# Editing a nanobody against a Lachnospiraceae Hpt domain

The target is an Hpt domain from Lachnospiraceae.

Target sequence: MRKFLLKFLDDKSYADLERTLSEGDYKEAFRAAHTLKGVCQNLSLISIYQVSSQLTEELRNEDTAVPGNPNISDYMSKVTAEYHKTIEAIQELE

Starting nanobody (numbered sequentially along the chain): QVQLVESGGGLVQAGDSLRLSCAASGRTSDIFNVAWFRQAPGKEREFVAAISWLGSITYYADSVRGRFTISKDNAKNTVNLRMNSLKSEDTAIYYCAAQTLGGGFIVYYPGNYAYWGQGTQVTVSS

The predicted pose of the binder on its target:
């Protein structure tokens, strides 16, 4: 359990999500969000799993994965907050 | 409620290096990306470089890639732009800007930045 949680600190999917949204590459942002969701599900990180799942669904389809969609901004804000909380909590196990 | 203060501008010769700094204060936990933009007389502001507030991801305009380096000093809440191999076309007012999670995310668009510094002049003579 603890060993698997420490591997989350090395996962690149959150950084990929930040980068691809910042670059406007919404297809790659979907793939990064989907990977982050899967990692969080496998590690039973429920809070970040739930918010990353919301973002993943909003990025899935061309109709919603567009610049200026306020849902993407809202969900990404929640993902970022939960990511930082999760990283801090895991670092306290070291 | 983020305040940004630029420093480090000046007059230099082509080929010289210069280091700009942007000190951020206030509610800095809301910042997503910090960027440098520049504006030459009679031109629109253009993107130069940006860094994620966590400091792990950098972005560069093609015109400065390989010459400029953006970095973040977390202890000082300061974003630095080291400009090497300066050219006369780099002459501009350089602005620091901060983007928050409540707005648009695309890093290149000035309209996605809620907070701006007052600017610092960089002049590169031949």
């Amino acid at each position: 359990m603890r060993k698997f949680l420490l591997k989350f600190l090395d996962d690149k999917s959150y950084a990929d999500l930040e980068r691809t949204l910042s670059e406007g590459d919404y297809k790659e942002a979907f793939r990064a969000a989907h990977t982050l969701k899967g990692v969080c599900q496998n590690l039973s990180l429920i809070s970040i799993y739930q918010v990353s799942s919301q973002l993943t669904e909003e990025l899935r389809n061309e109709d919603t994965a567009v610049p200026g969609n306020p849902n993407i901004s809202d969900y990404m804000s929640k993902v970022t907050a939960e990511y930082h909380k999760t990283i801090e909590a895991i670092q306290e196990l070291e | 409620q983020v305040q940004l203060v630029e420093s480090g501008g000046g007059l230099v010769q082509a080929g010289d290096s210069l280091r700009l700094s942007c000190a951020a204060s206030g509610r800095t936990s809301d910042i997503f990306n910090v960027a440098w933009f520049r504006q030459a007389p009679g031109k629109e502001r253009e993107f130069v470089a940006a860094i994620s507030w966590l400091g792990s991801i950098t972005y560069y305009a093609d015109s400065v890639r390989g010459r400029f380096t953006i970095s973040k000093d977390n202890a000082k809440n300061t974003v630095n732009l080291r400009m090497n191999s300066l050219k006369s076309e780099d002459t501009a007012i350089y602005y620091c800007a901060a983007q928050t999670l409540g707005g648009g995310f695309i890093v290149y668009y000035p309209g996605n930045y809620a907070y701006w510094g007052q600017g610092t002049q960089v002049t590169v003579s031949s």

All structures and binding effects described here were computed, and none was measured.

## Step 1

S52->T, L54->N and F105->Y together were predicted to be very damaging, leaving no reliable model of the complex. In the starting nanobody, S52 had grazed target E18, L54 had rested on target H84, and F105 had lain against target L21, I72 and S73. The new amide and phenolic hydroxyl may have been hard to bury where nonpolar groups had sat. The starting design remained the current lead.

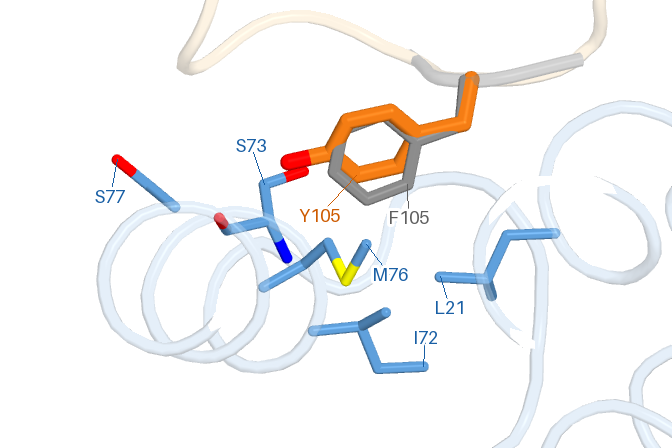
F105->Y overlaid on the earlier pose near target L21, I72 and S73, with the old side chain gray, the new one orange and target residues blue. Throughout, dashed lines are the polar contacts of just the one model drawn; the text counts only contacts that most of the models share.

## Step 2

With G55->K and G104->P, predicted affinity decreased sharply. Neither glycine, in CDR2 and CDR3 respectively, had touched the target consistently, and the variant could not be placed with confidence. Replacing glycine restricts a loop's shapes, but the contacts did not explain this result. Neither edit was kept.

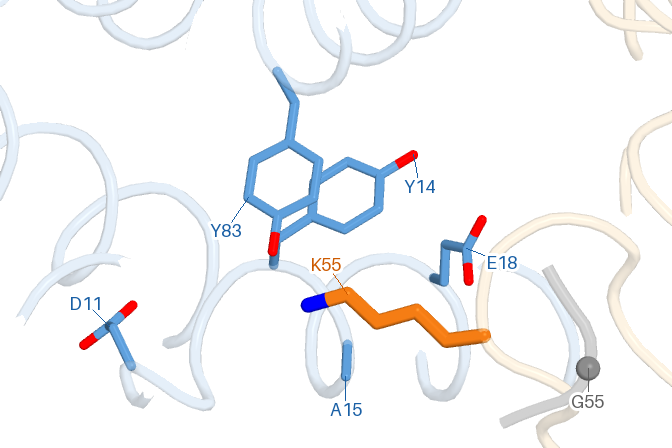
G55->K overlaid on the earlier pose near target Y14, A15, E18 and Y83.

## Step 3

Y59->Q with I106->Q came out far behind in the prediction and was dropped. Binder Y59 had covered target R19, S22 and E23 and hydrogen-bonded to S22, while I106 had leaned on target G24 and P67. No dependable binding mode emerged. Glutamine can form hydrogen bonds, but it may have been a poor substitute for tyrosine's broad, rigid ring.

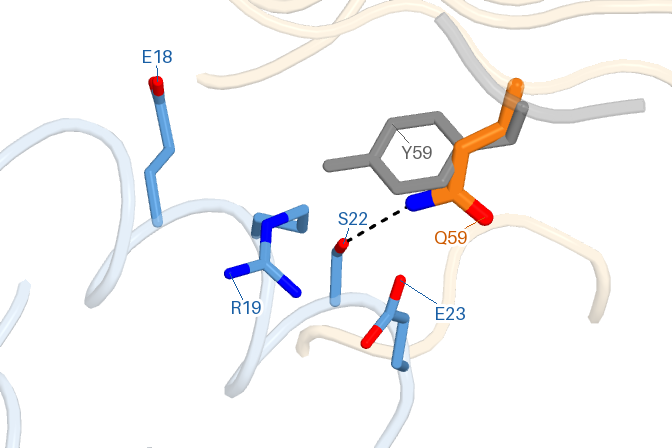
Y59->Q beside target R19, S22 and E23.

## Step 4

G102->N and I106->N, both in CDR3, were predicted to be strongly advantageous, and the variant became the current lead. Position 102, previously without a steady partner, now brushed target S73. Position 106 traded its packing against target G24 and P67 for light contact along L21, S22, E23 and G24. A small amide may have suited this polar helix end better than isoleucine, though such faint contacts hardly explained so large a gain.

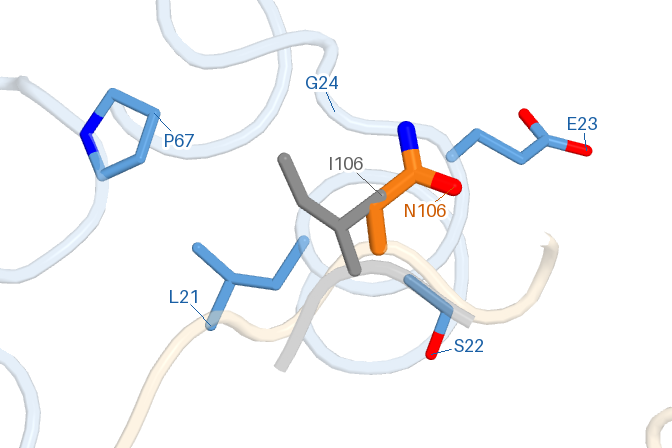
I106->N beside target L21 to G24 and P67.

## Step 5

The predicted effect of F32->L and F105->V was strongly negative, so the current lead stood. F32 in CDR1 had rested against target E18, and F105 against target L21, I72 and S73. The variant had no credible placement. Both replacements were still hydrophobic, which suggested that ring size or shape mattered at one or both sites.

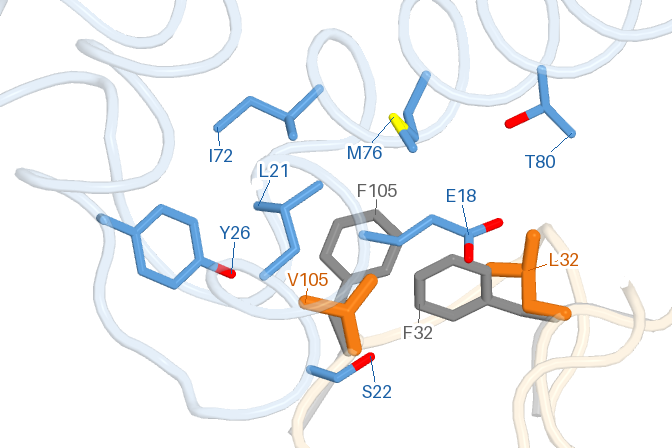
F105->V and F32->L overlaid on the earlier pose near target E18, L21, I72 and M76.

## Step 6

N106->I, V107->A and Y109->E were expected to hurt considerably and were discarded. I106 settled against target G24, replacing asparagine's light touch along L21 to G24. A107 kept valine's packing and backbone-to-backbone hydrogen bond with target S22, and position 109 had no stable contact before or after. Binder F105 lost target S73 and picked up Y26, hinting at an unfavorable shift of CDR3.

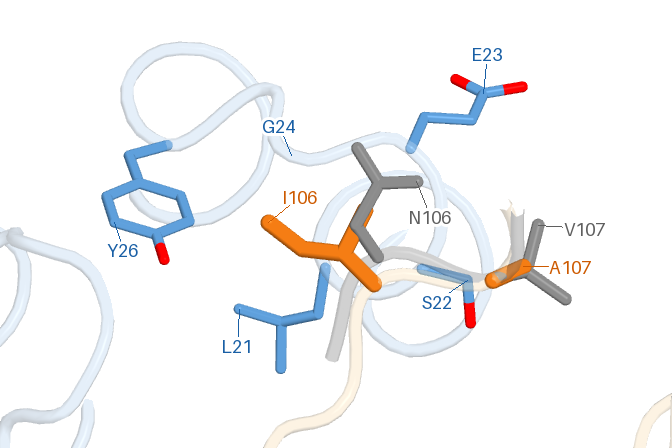
N106->I and V107->A beside target L21 to G24 and Y26.

## Step 7

Predicted affinity fell steeply with Y59->S and N102->Y, and the current lead was unchanged. Binder Y59 had lain across target R19 and S22, hydrogen-bonding to the latter, and N102 had skimmed target S73. The modelled complex became unreliable. Serine retained a hydroxyl but probably lacked the reach, while a large ring at 102 may have crowded the loop.

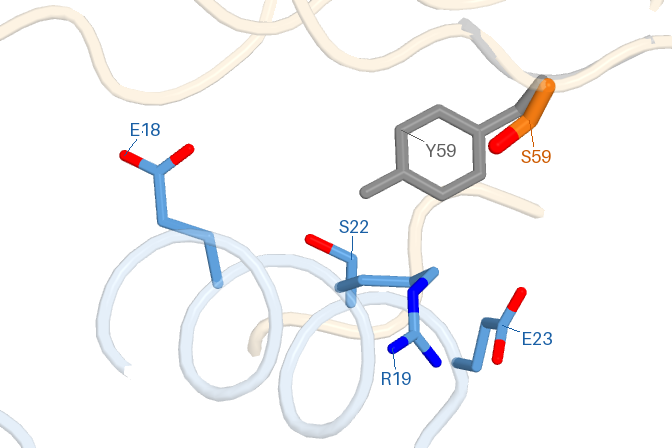
Y59->S overlaid on the earlier pose near target R19, S22 and E23.

## Step 8

N33->W with Y59->N was predicted to be highly damaging and was set aside. Binder N33 and Y59 had both hydrogen-bonded to target S22, so this pair altered two partners of the same residue. No convincing complex remained. Tryptophan was plausibly too bulky for position 33, and asparagine too short to cover target R19 from position 59.

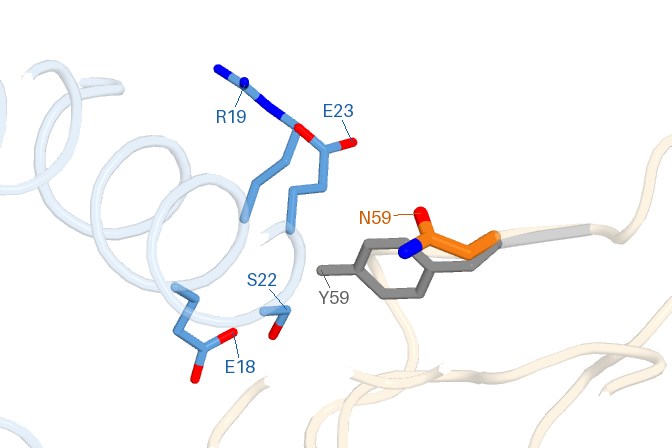
Y59->N overlaid on the earlier pose near target R19, S22 and E23.

## Step 9

N33->G and Y59->R also finished far behind the current lead in the prediction, with an uncertain binding mode. Glycine removed the side chain at 33, which had been a hydrogen-bond partner of target S22. Arginine at 59 put a positive charge where tyrosine had met target R19, so repulsion may have added to the loss of the ring. Neither was retained.

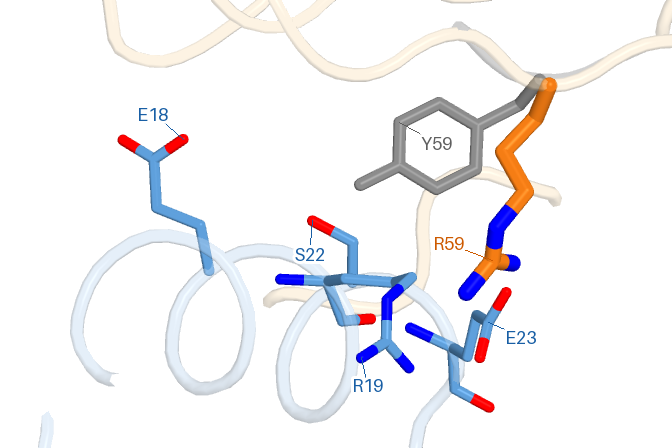
Y59->R overlaid on the earlier pose near target E18, R19, S22 and E23.

## Step 10

The CDR3 edits L101->N, G103->Q and F105->L had a large negative predicted effect and were rejected. L101 had contacted target M76 and S77, with a backbone hydrogen bond to S73. G103 had grazed target S73, and F105 had covered L21, I72 and S73. The variant could not be positioned reliably, perhaps because it lost nonpolar surface while gaining bulk at a glycine.

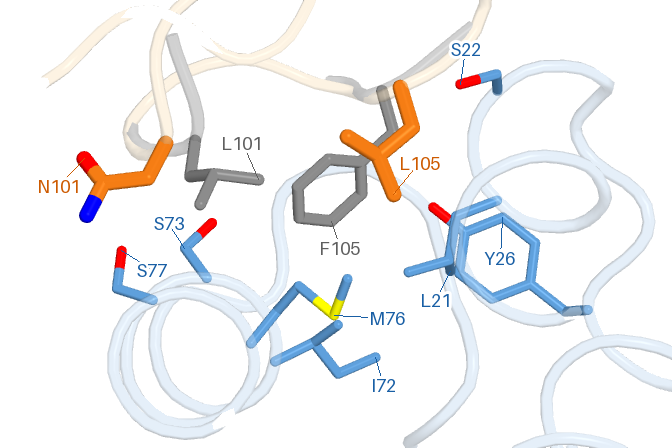
F105->L and L101->N overlaid on the earlier pose near target L21, I72, S73, M76 and S77.

## Step 11

N102->H with G104->P was predicted to be advantageous and became the current lead. The light touch at 102 turned into a backbone hydrogen bond to target S73, and P104 came close to target P67, where glycine had had no steady partner. Binder L101 gave up its own bond to S73 and its contact with target M76, which binder F32 and F105 now reached. Proline may have steadied a slightly different loop shape. Its presence in step 2 as well suggested that its effect depended on the surrounding sequence.

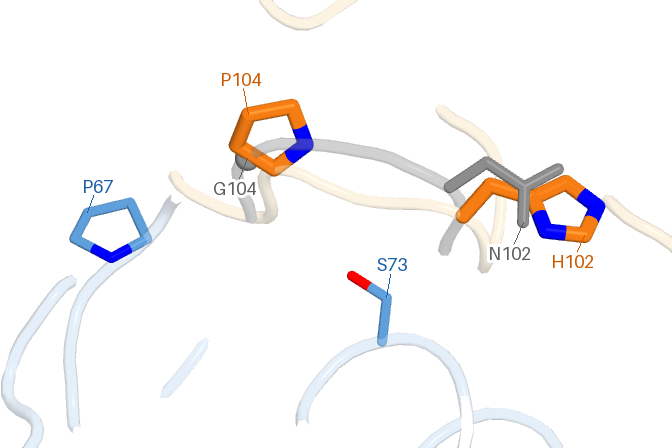
N102->H and G104->P beside target P67 and S73.

## Step 12

Predicted affinity increased with D30->S, G55->K and H102->N, and all three were carried forward. Glycine at 55 had only grazed target E18, whereas lysine lay along target Y14, A15 and E18 and hydrogen-bonded to Y83. Its long chain offered packing surface, and its charge probably suited the nearby glutamate. Binder S52 gained a hydrogen bond to E18, and L54 gained contact with Y14 and Y83.

Position 30 stayed off the interface, and N102 kept the backbone bond to target S73, showing that it did not require histidine. K55 was the likeliest contributor, but it was not tested alone and had been part of the setback in step 2, before positions 102 and 106 changed.

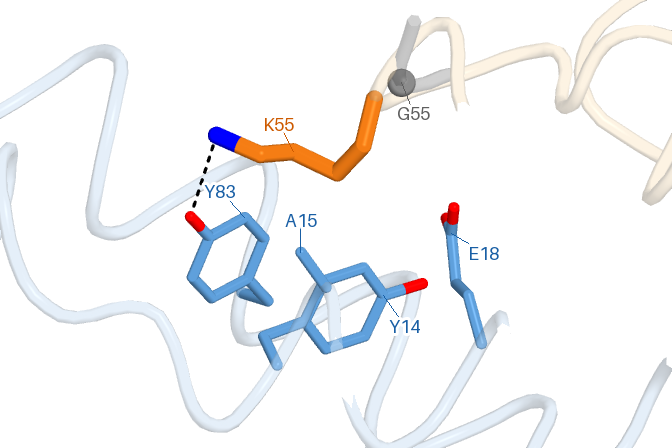
G55->K beside target Y14, A15, E18 and Y83.

## Step 13

N33->T, N102->F and N106->D were expected to hurt badly, and the current lead was kept. Binder N33 had hydrogen-bonded to target S22, N102 had bonded through its backbone to target S73, and N106 had skirted target L21 to G24. The variant's placement was doubtful. Threonine might not have reached S22, phenylalanine might have disturbed the loop, and aspartate brought a like charge near target E23.

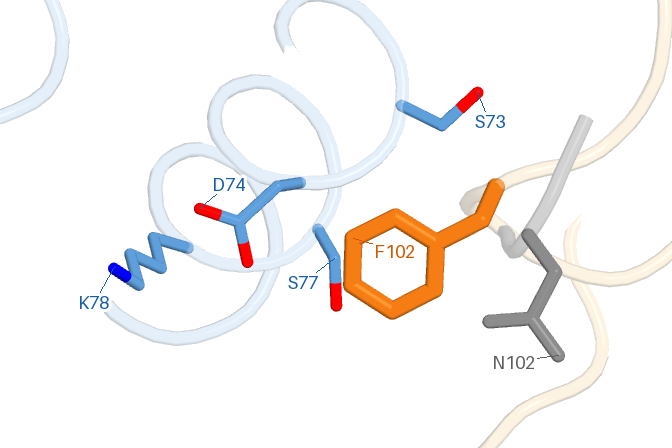
N102->F overlaid on the earlier pose near target S73, D74, S77 and K78.

## Step 14

Y59->L with F105->N came out a long way behind in the prediction and was not adopted. Leucine could not supply the hydrogen bond that binder Y59 had made to target S22. Asparagine was a small, polar replacement for a ring resting on target L21, S73 and M76. Either change could have accounted for the absence of a trustworthy complex.

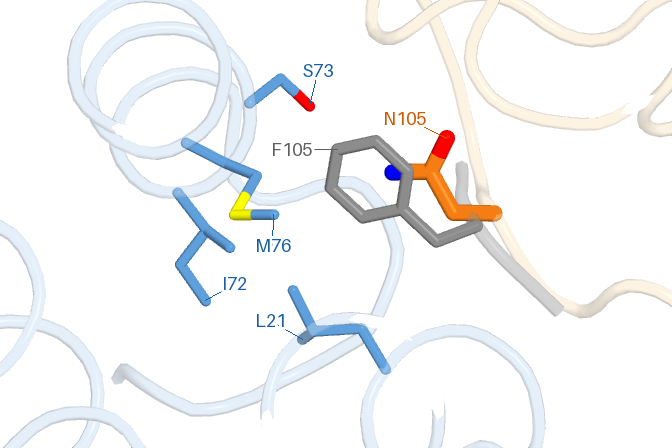
F105->N overlaid on the earlier pose near target L21, I72, S73 and M76.

## Step 15

For G103->T and F105->H, the predicted effect was markedly negative, leaving the current lead in place. Binder G103 had sat just within reach of target S73, where a branched side chain may not have fitted. Histidine kept a ring at 105 but offered a smaller, more polar one to target L21 and M76. No well-defined binding mode was found.

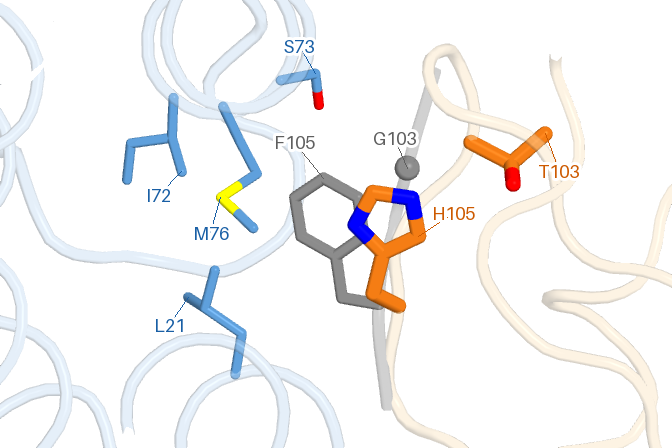
F105->H and G103->T overlaid on the earlier pose near target L21, I72, S73 and M76.

## Step 16

F32->S and L54->S were predicted to be severely damaging and were dropped. Binder F32 had leaned on target E18, and L54 had nestled against the rings of target Y14, Y83 and H84. The serines removed much of that nonpolar surface, a plausible reason why the variant could not be modelled on the target with confidence.

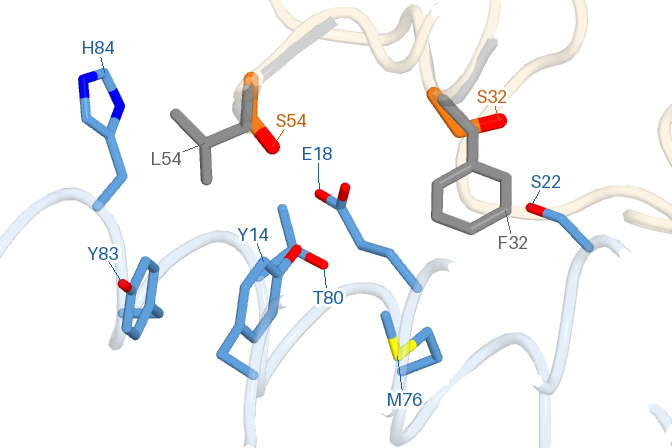
L54->S and F32->S overlaid on the earlier pose near target Y14, E18, Y83 and H84.

## Step 17

Predicted affinity decreased greatly with F32->W, N33->D and L101->E, and none was kept. Binder F32 had contacted target E18, N33 had bonded to target S22, and L101 had rested on target S77 and T80. The resulting complex was uncertain. Tryptophan may have been oversized, aspartate lacked asparagine's side-chain donor, and glutamate placed a charge at a site previously filled by hydrocarbon.

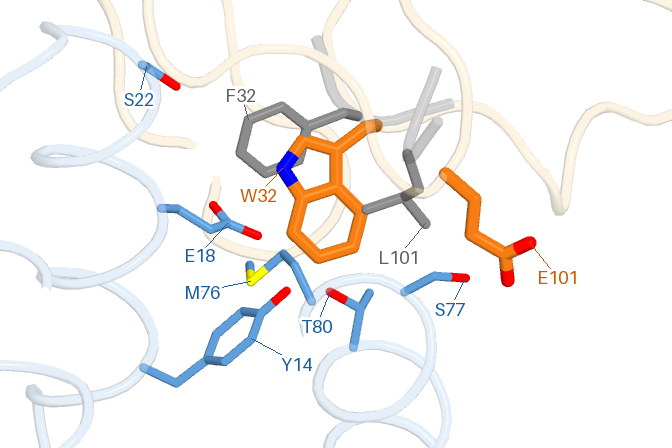
L101->E and F32->W overlaid on the earlier pose near target E18, M76, S77 and T80.

## Step 18

N106->I with V107->A was expected to hurt substantially, so the current lead stayed. Binder N106 had lightly touched target L21 to G24, and V107 had both packed against target S22 and bonded to its backbone. No reliable placement remained. The pair had also fared poorly in step 6, and here it did so without Y109->E. Losing the amide, trimming the valine, or both may have unsettled this end of CDR3.

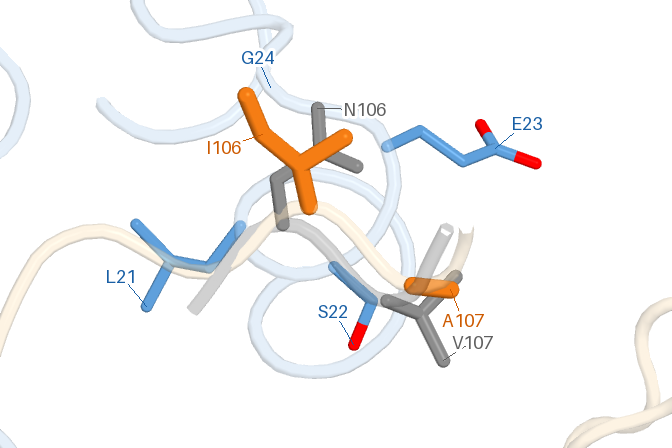
N106->I and V107->A overlaid on the earlier pose near target L21, S22, E23 and G24.

## Step 19

N102->R and F105->Y ended far behind in the prediction and were discarded. Binder N102 had made a backbone bond to target S73, and F105 had rested on target L21, S73 and M76. The variant lacked a dependable binding mode. As in step 1, the added hydroxyl may have suited that largely nonpolar patch poorly, though the long, charged arginine could equally have been responsible.

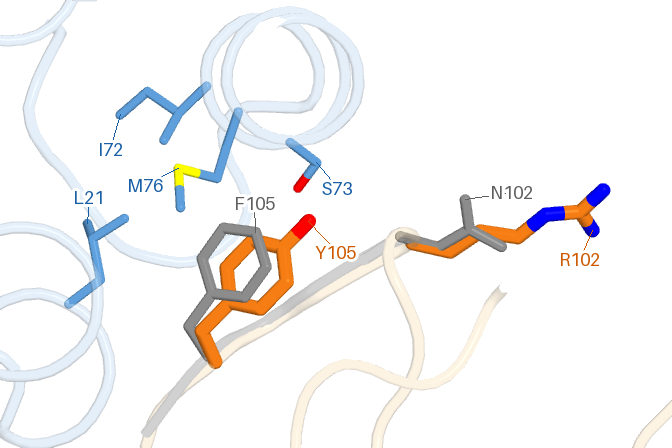
F105->Y and N102->R overlaid on the earlier pose near target L21, I72, S73 and M76.

## The best design

The design from step 12 was the best overall, with a confidently modelled interface and a large predicted advantage over the start. It carried D30->S, G55->K, G102->N, G104->P and I106->N.

Final sequence: QVQLVESGGGLVQAGDSLRLSCAASGRTSSIFNVAWFRQAPGKEREFVAAISWLKSITYYADSVRGRFTISKDNAKNTVNLRMNSLKSEDTAIYYCAAQTLNGPFNVYYPGNYAYWGQGTQVTVSS

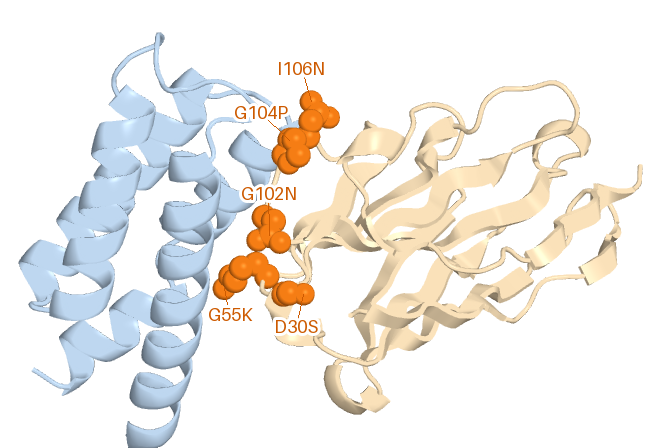
The whole final complex, with the target pale blue, the binder pale orange and side chains that differ from the start as orange spheres.

## What the predictions favor

Every step combined edits, so these preferences are inferences from groups of changes.

Around target S22, the predictions favor keeping three binder partners: a compact hydrogen-bonding asparagine at 33, a tyrosine at 59 that also covers target R19 and E23, and a valine at 107 that bonds backbone to backbone. Every variant that replaced one of them fell far behind.

On the neighboring surfaces, they favor nonpolar side chains: binder F105 against target L21, S73 and M76, L101 against target S77 and T80, F32 against target E18, and L54 against target Y14, Y83 and H84. Binder I57 contacted target A15 and R19 but was never varied. In the improved background, CDR2 was well served by a long, positive K55 reaching target E18 and Y83, with S52 hydrogen-bonding to E18.

In CDR3, the favored combination is asparagine or histidine at 102, with its backbone bonded to target S73, followed by G103, P104 and a small, neutral amide at 106. The predictions argue against tyrosine, phenylalanine or arginine at 102, a side chain at 103, and polar or charged replacements for L54 and L101. They also discourage even conservative substitutions of F32 and F105.